A binder for this site on TEM1, a plant transcription repressor with AP2/ERF and B3 domains, has to satisfy a chemically mixed surface. Aromatic rings and short aliphatic side chains sit among basic residues, and the strands and loops offer backbone groups that need hydrogen-bond partners once water is displaced. No experimental measurements enter here: all structures and binding effects are computational predictions.

The target sequence is: SSSVVLDSENGVETESRKLPSSKYKGVVPQPNGRWGAQIYEKHQRVWLGTFNEEEEAASSYDIAVRRFRGRDAVTNFKSQVDGNDAESAFLDAHSKAEIVDMLRKHTYADEFEQSRRKFVNG

The starting design, a 64-residue minibinder, is: MRRKYTEQEIDELLDEGMTKYSAEYIERLIALGLIDEDADLPPEDADDAEYEAFIKAFLERALQ

Computed backbone of the complex, before any changes:
Amino acid sequence: SSSVVLDSENGVETESRKLPSSKYKGVVPQPNGRWGAQIYEKHQRVWLGTFNEEEEAASSYDIAVRRFRGRDAVTNFKSQVDGNDAESAFLDAHSKAEIVDMLRKHTYADEFEQSRRKFVNG
Amino acid sequence: MRRKYTEQEIDELLDEGMTKYSAEYIERLIALGLIDEDADLPPEDADDAEYEAFIKAFLERALQ
């Protein structure tokens, strides 16, 4: 438990906290314990959506950064697929805006899997 | 002379800074020559938008 501390030295340490509370790139806290994902493009913030789990937001950033900056972009998690994988092809086949929309709507995984099955059968 | 940074490098730095504000991040930017050693930092009670504007102002100058 938090000990009862005598914290009157500074007086006001209310909610003026500047520290983001995530170790993952592109992940910021949201109300009710949720997590937002975002990426910068040409110095402007692109919102990727809000997620229930911190790692879900981090994975969504990873998807976006691969589309925005290429297959070799630095990501939060290592994507250990071969060097010319189906996901890279899927990302290249869609615009940045389409990928962001899938992430915000939480449909990315379904859309990717559906695309993968069609291309593999062709 | 300081090296120039690309648009993508600046965006990558923004991704890092806007998710984990820390003295370590600022010290790294100073070491990279992106923020002057004696720069006036944002106020301690600055919100995320004010902090973002401060960081962007310095990083955008690095494109020169």
């Amino acid at each position: 438990s938090s000990s009862v501390v005598l914290d009157s030295e500074n007086g006001v340490e209310t909610e003026s906290r500047k520290l983001p509370s995530s170790k993952y790139k592109g992940v910021v806290p949201q109300p009710n314990g949720r997590w937002g994902a975002q990426i910068y493009e040409k110095h402007q913030r692109v919102w990727l959506g809000t997620f229930n789990e911190e790692e879900e937001a981090a994975s969504s950033y990873d998807i976006a950064v691969r589309r925005f900056r290429g297959r070799d972009a630095v990501t939060n998690f290592k994507s250990q697929v071969d060097g010319n994988d189906a996901e890279s092809a899927f990302l290249d086949a869609h615009s940045k805006a389409e990928i962001v929309d899938m992430l915000r709507k939480h449909t990315y995984a379904d859309e990717f899997e559906q695309s993968r099955r069609k291309f593999v059968n062709g | 002379m300081r090296r120039k940074y690309t648009e993508q490098e600046i965006d990558e730095l923004l991704d890092e800074g806007m998710t984990k504000y820390s003295a370590e991040y600022i010290e790294r930017l100073i070491a990279l020559g992106l923020i002057d050693e004696d720069a006036d930092l944002p106020p301690e009670d600055a919100d995320d938008a004010e902090y973002e504007a401060f960081i962007k102002a310095f990083l955008e100058r690095a494109l020169q």

The binder's first helix makes most of the initial contact. Its Asp11 hydrogen-bonds to the backbone of target Lys42 and His43, while its Asp15 hydrogen-bonds to Tyr61 and the Tyr40 backbone and forms a salt bridge with Arg69. From the third helix, Glu52 reaches target Tyr40, and Lys56 and Glu60 reach His43. All substitutions are in the binder, and the starting design is the first running best.

The D11F, E44W variant's affinity for the target is estimated to be far lower than that of the running best, and it is dropped. No reliable complex emerges. Binder Asp11 lies against target Tyr40 and Glu41, and a phenyl ring in its place adds bulk while offering no hydrogen bonds to the neighbouring loop. That makes D11F the likelier cause, though Trp44, in a binder loop with no stable target contact, may contribute.

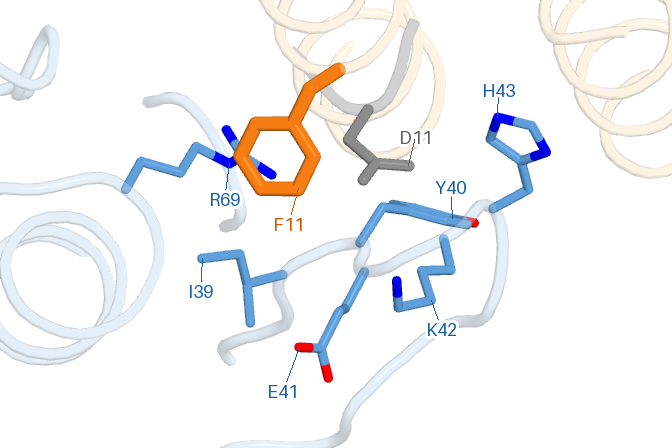
D11F overlaid on the earlier pose near target Tyr40, Glu41, Lys42 and His43, with the old side chain gray, the new one orange and target residues blue. Throughout, dashed lines are the polar contacts of just the one model drawn; some don't hold up in repeat predictions, and the text doesn't count them.

Relative to the running best, T19S with S22R is predicted to bind better, and both are carried forward. At the end of the first helix, Thr19 rests against target Lys25, Gly26 and Val27. Ser19 keeps the Val27 contact and hydrogen-bonds to the backbone of target Ser22 and Tyr24, while binder Asp15 gains a backbone bond to Gly26. Losing a methyl group may let the helix settle closer to this loop. Binder Arg22 has no persistent contact in this model, but its share cannot be separated.

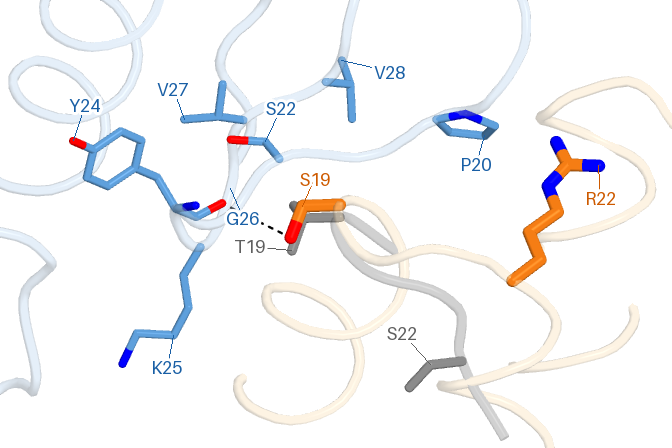
T19S and S22R beside target Ser22, Tyr24, Lys25, Gly26 and Val27.

For K20I, Y21A and F58V together, the model expects binding to rise, and this becomes the running best. Binder loop positions 20 and 21 only graze the target around Ser21, before and after, and position 58 in the third helix makes no lasting contact. Binder Ser19 picks up a hydrogen bond to the Gly26 backbone as Asp15 loses its own. These small shifts do not clearly explain the gain.

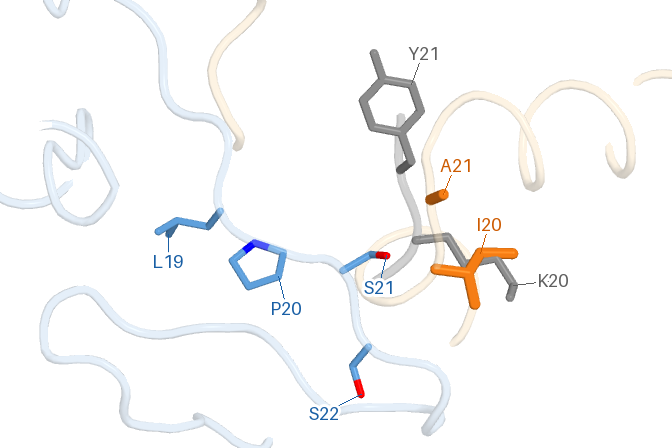
K20I and Y21A near target Leu19, Pro20, Ser21 and Ser22.

The E7L, E52L variant's affinity is estimated to be far below that of the running best, so it is discarded. The model cannot place it with confidence. In the running best, binder Glu7 hydrogen-bonds to target His43 and Glu52 to Tyr40. Leucine can make neither bond, and two negative charges disappear from a binder facing a basic site. This pair alone cannot show which substitution matters.

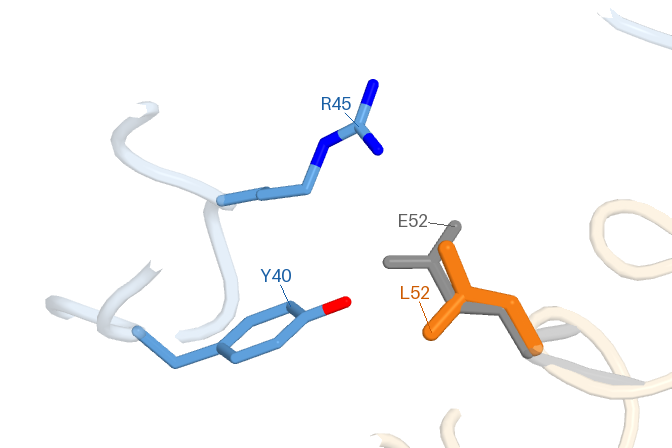
E52L superimposed on the earlier pose, with target Tyr40 and Arg45.

Relative to the running best, D11R with S19I is predicted to bind much worse and is not kept. No dependable pose is found. Both binder positions hydrogen-bond to target backbone in the running best. Arg11 would put a long cation beside target Lys42, and Ile19 would bring a branched hydrocarbon to the loop around Tyr24 and Gly26. Either could plausibly prevent a close approach.

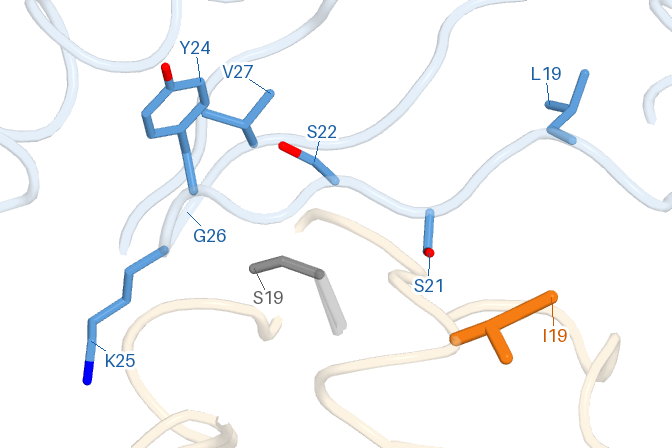
S19I laid onto the earlier pose beside target Ser22, Tyr24, Lys25 and Gly26.

For E16M with A23P, the model expects binding to rise, and both join the running best. Binder position 16 only brushes target Lys25, as glutamate or methionine. Position 23 has no steady contact, and Ser19 loses its bond to Gly26, so the contacts do not account for the improvement. Proline is often well suited to the first turn of a helix and might steady the second helix here.

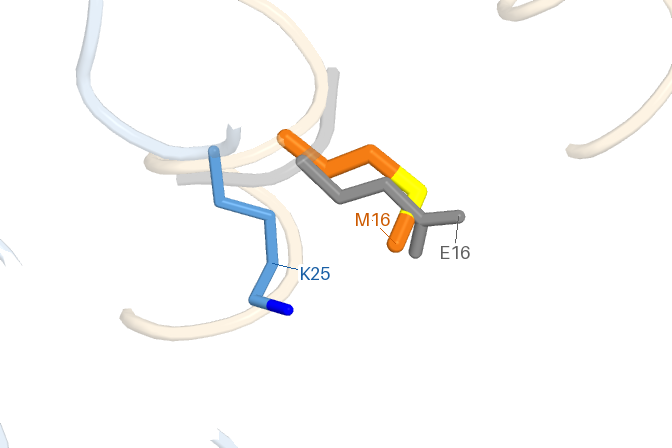
E16M next to target Lys25.

The D11N, E12S variant's affinity is estimated to be lower than that of the running best, and it is set aside. Binder Asn11 reproduces the aspartate's contacts, including the backbone bonds to target Lys42 and His43. Ser12 trades the glutamate's contact with Arg69 for a hydrogen bond to Lys25. Since the hydrogen bonding survives, the loss of negative charge near these basic residues is a reasonable explanation, though it cannot be assigned to one position.

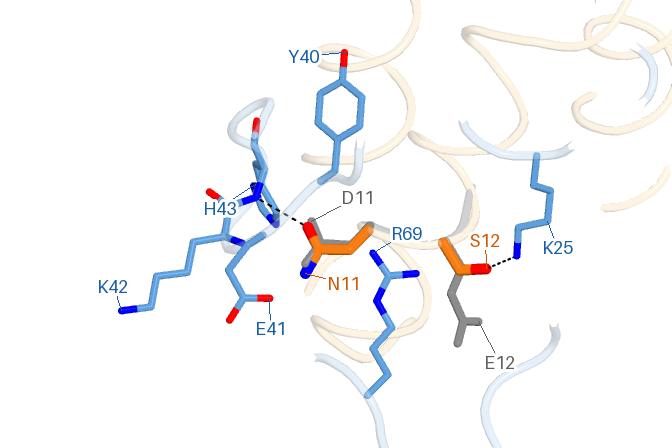
D11N and E12S with target Lys25, Tyr40, Lys42, His43 and Arg69.

Relative to the running best, the combination of K4R, E12D and D48P is expected to bind about the same, and it is not adopted. Binder Asp12 stays against target Arg69 and forms salt bridges with both it and Lys25, while positions 4 and 48 remain without stable contacts. Exposed ion pairs often yield little, because forming them costs each partner some hydration.

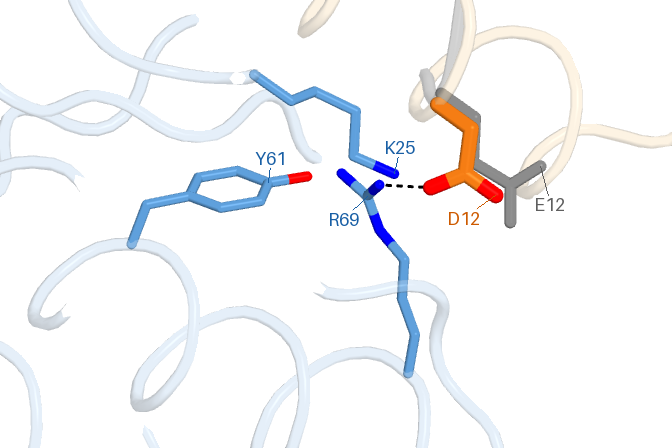
E12D with target Lys25, Tyr61 and Arg69.

For K4R and E12D alone, the model expects binding to hold, and the running best stands. Binder Asp12 again bridges target Lys25 and Arg69. Leaving out D48P makes no evident difference, so the proline is unlikely to have been hiding a benefit from the salt bridges.

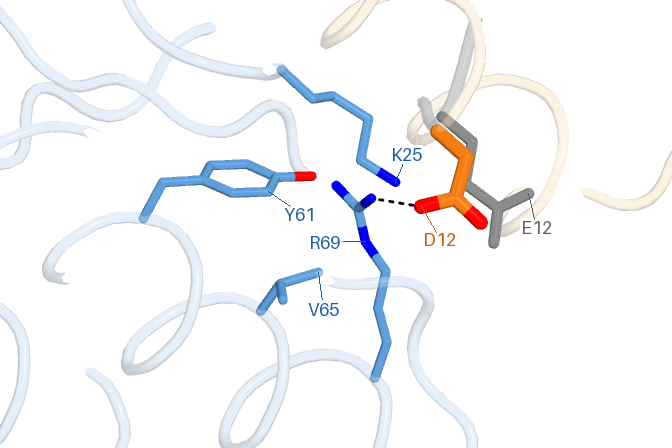
E12D near target Lys25, Tyr61, Val65 and Arg69.

The D48P, E60G variant's affinity is estimated to be close to that of the running best, which is retained. Glycine removes the hydrogen bond from binder Glu60 to target His43, and binder Leu63 comes into contact with that histidine. Pro48 still has no steady partner. The Glu60 bond appears dispensable, perhaps because the leucine compensates.

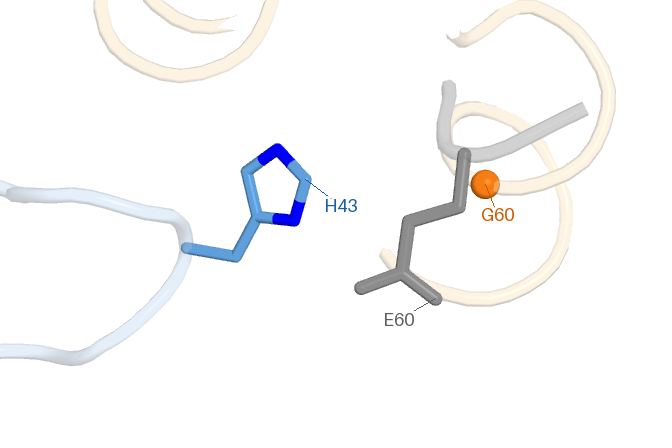
E60G and target His43.

Relative to the running best, the variant with E7I, L14I and E52K is predicted to bind far worse and is dropped. Its placement on the target is uncertain. Binder Leu14 sits against target Tyr40 and His43, where isoleucine's branch near the backbone may fit poorly. Lys52 reverses the charge of a Tyr40 partner. Glu7 only skims Lys42 and His43 in the running best, yet this is another steep predicted loss that includes a hydrophobic replacement for it.

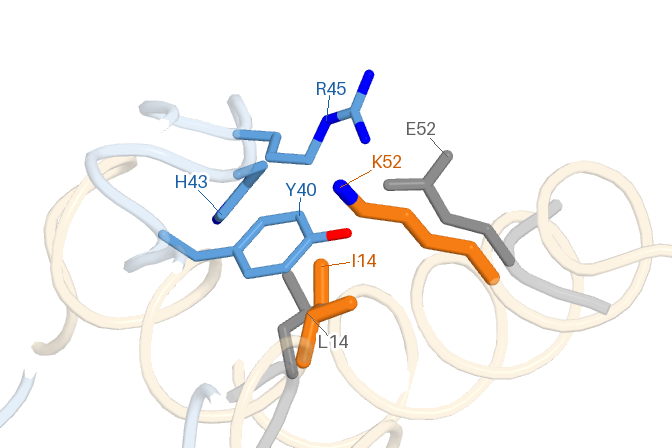
L14I and E52K overlaid on the earlier pose, with target Tyr40, His43 and Arg45.

For E12D with L34I, the model expects binding to hold, and neither is carried forward. The salt bridges from binder Asp12 to target Lys25 and Arg69 recur, and binder Glu7 settles against His43. Loop position 34 makes no sustained target contact with either side chain. Aspartate and glutamate look interchangeable at position 12.

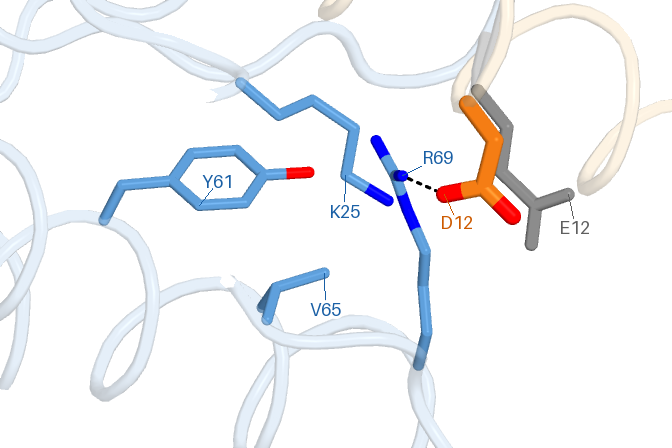
E12D alongside target Lys25, Tyr61, Val65 and Arg69.

The Q8D, I10V variant's affinity is estimated to be near that of the running best, so the sequence stays as it is. Both shorter side chains keep their partners in the target, Asp8 with Arg69 and Val10 with His43. Binder Glu12 shifts from Arg69 to a salt bridge with Lys25, and Ser19 regains its Gly26 bond. This end of the first helix seems to tolerate modest trimming.

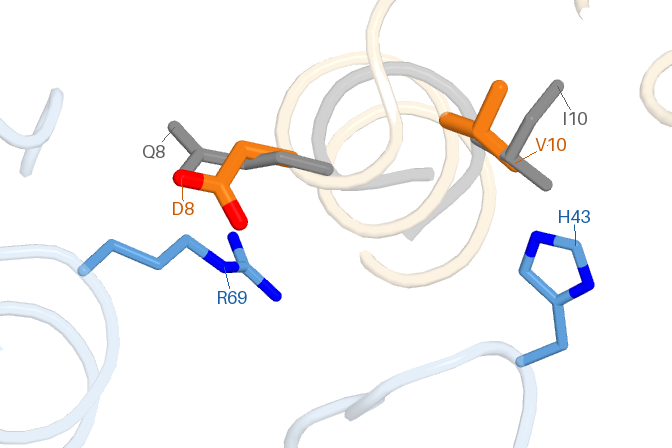
Q8D and I10V with target His43 and Arg69.

Relative to the running best, the set I20K, R22S and K56R is expected to bind much worse and is rejected. The prediction gives no trustworthy complex. Binder Arg22 by now lies against target Leu19, which serine may be too short to reach, and Lys56 hydrogen-bonds to the His43 backbone, where a broad guanidinium group may not fit. Lys20 and Ser22 were both present in the starting design, which does dock in the model, so some suspicion falls on K56R.

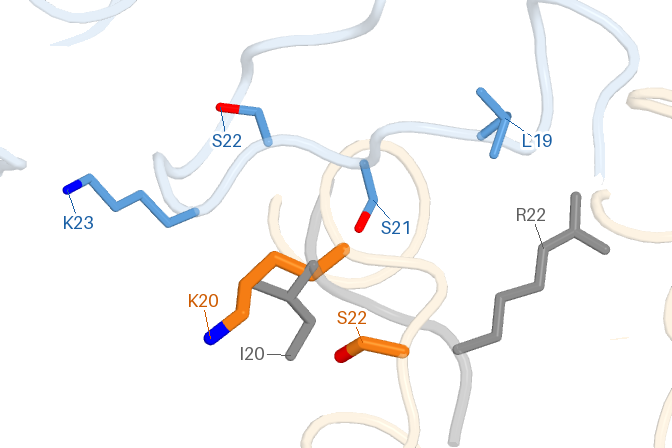
I20K and R22S near target Leu19, Ser21, Ser22 and Lys23.

For M18R, A21S and K56R, the model expects binding to fall sharply, and the variant is dropped. Again no pose is well supported. Arg18 puts a charge where binder Met18 gives target Tyr40 a flexible, nonpolar neighbour, whereas position 21 has only glancing contact with target Ser21. K56R is shared with the previous variant, which adds to the case against it without isolating it.

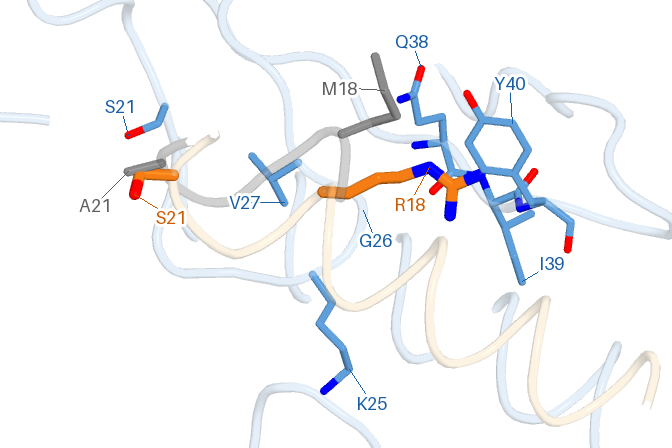
M18R and A21S superimposed on the earlier pose, with target Ser21, Val27 and Tyr40.

The M16L, E52L variant's affinity is estimated to be close to that of the running best, and it is not adopted. Binder Leu16 still only grazes target Lys25. Leu52 loses the hydrogen bond to Tyr40 but stays against the ring. New contacts link binder Ile20, Asp45 and Asp48 to target Lys23, Arg17 and Ser16, respectively, and may offset that loss. The Glu52 bond thus looks optional, which points toward E7L in the earlier E7L, E52L result, although the backgrounds differ.

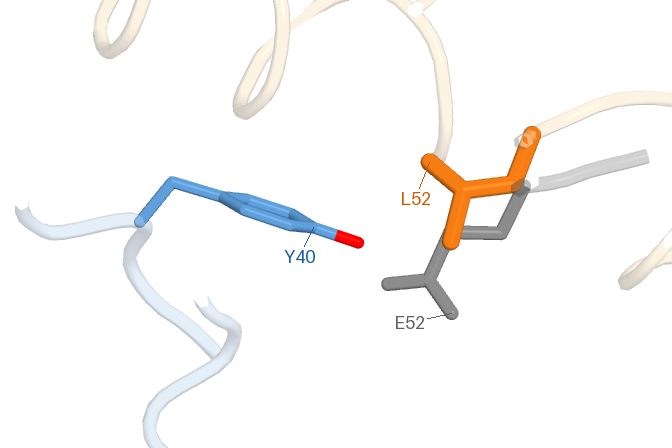
E52L against target Tyr40.

The best design overall carries E16M, T19S, K20I, Y21A, S22R, A23P and F58V. It is predicted to bind far better than the start, with a confidently modelled interface.

Its sequence is: MRRKYTEQEIDELLDMGMSIARPEYIERLIALGLIDEDADLPPEDADDAEYEAFIKAVLERALQ

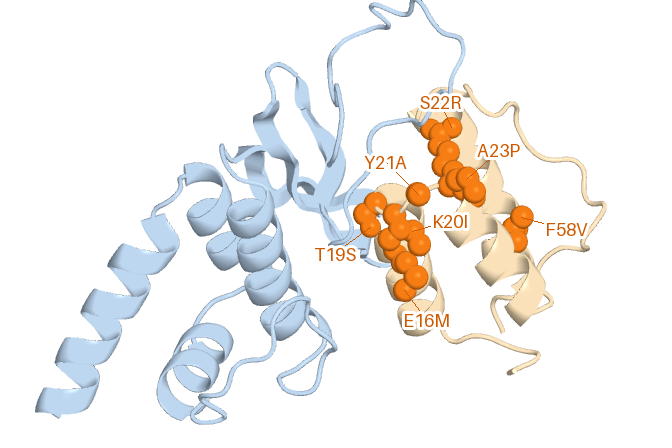
The final complex, with the target pale blue, the binder pale orange and side chains that differ from the start as orange spheres.

The predictions favor a binder whose first helix pairs small polar side chains with the target's backbone and acidic ones with its basic residues. Aspartate suits binder position 11, at the Lys42 and His43 backbone. Asp15 ties together target Tyr40, Tyr61 and Arg69, though it is never varied. Position 12 takes either acid, with no predicted reward for extra salt bridges. Binder Leu14 and Met18 supply nonpolar contact with Tyr40, isoleucine or valine at position 10 meets His43, and serine at 19 fits the target loop from Ser22 to Gly26.

In the third helix, the predictions favor keeping Lys56, while position 52 accepts glutamate or leucine against Tyr40 and Glu60 can be spared. The changes to avoid are bulk or positive charge at 11, stripping the acids from 11 and 12 together, hydrophobic replacement of Glu7, isoleucine at 14 or 19, arginine at 18 or 56, and lysine at 52. Each caution is an inference from substitutions made in combination.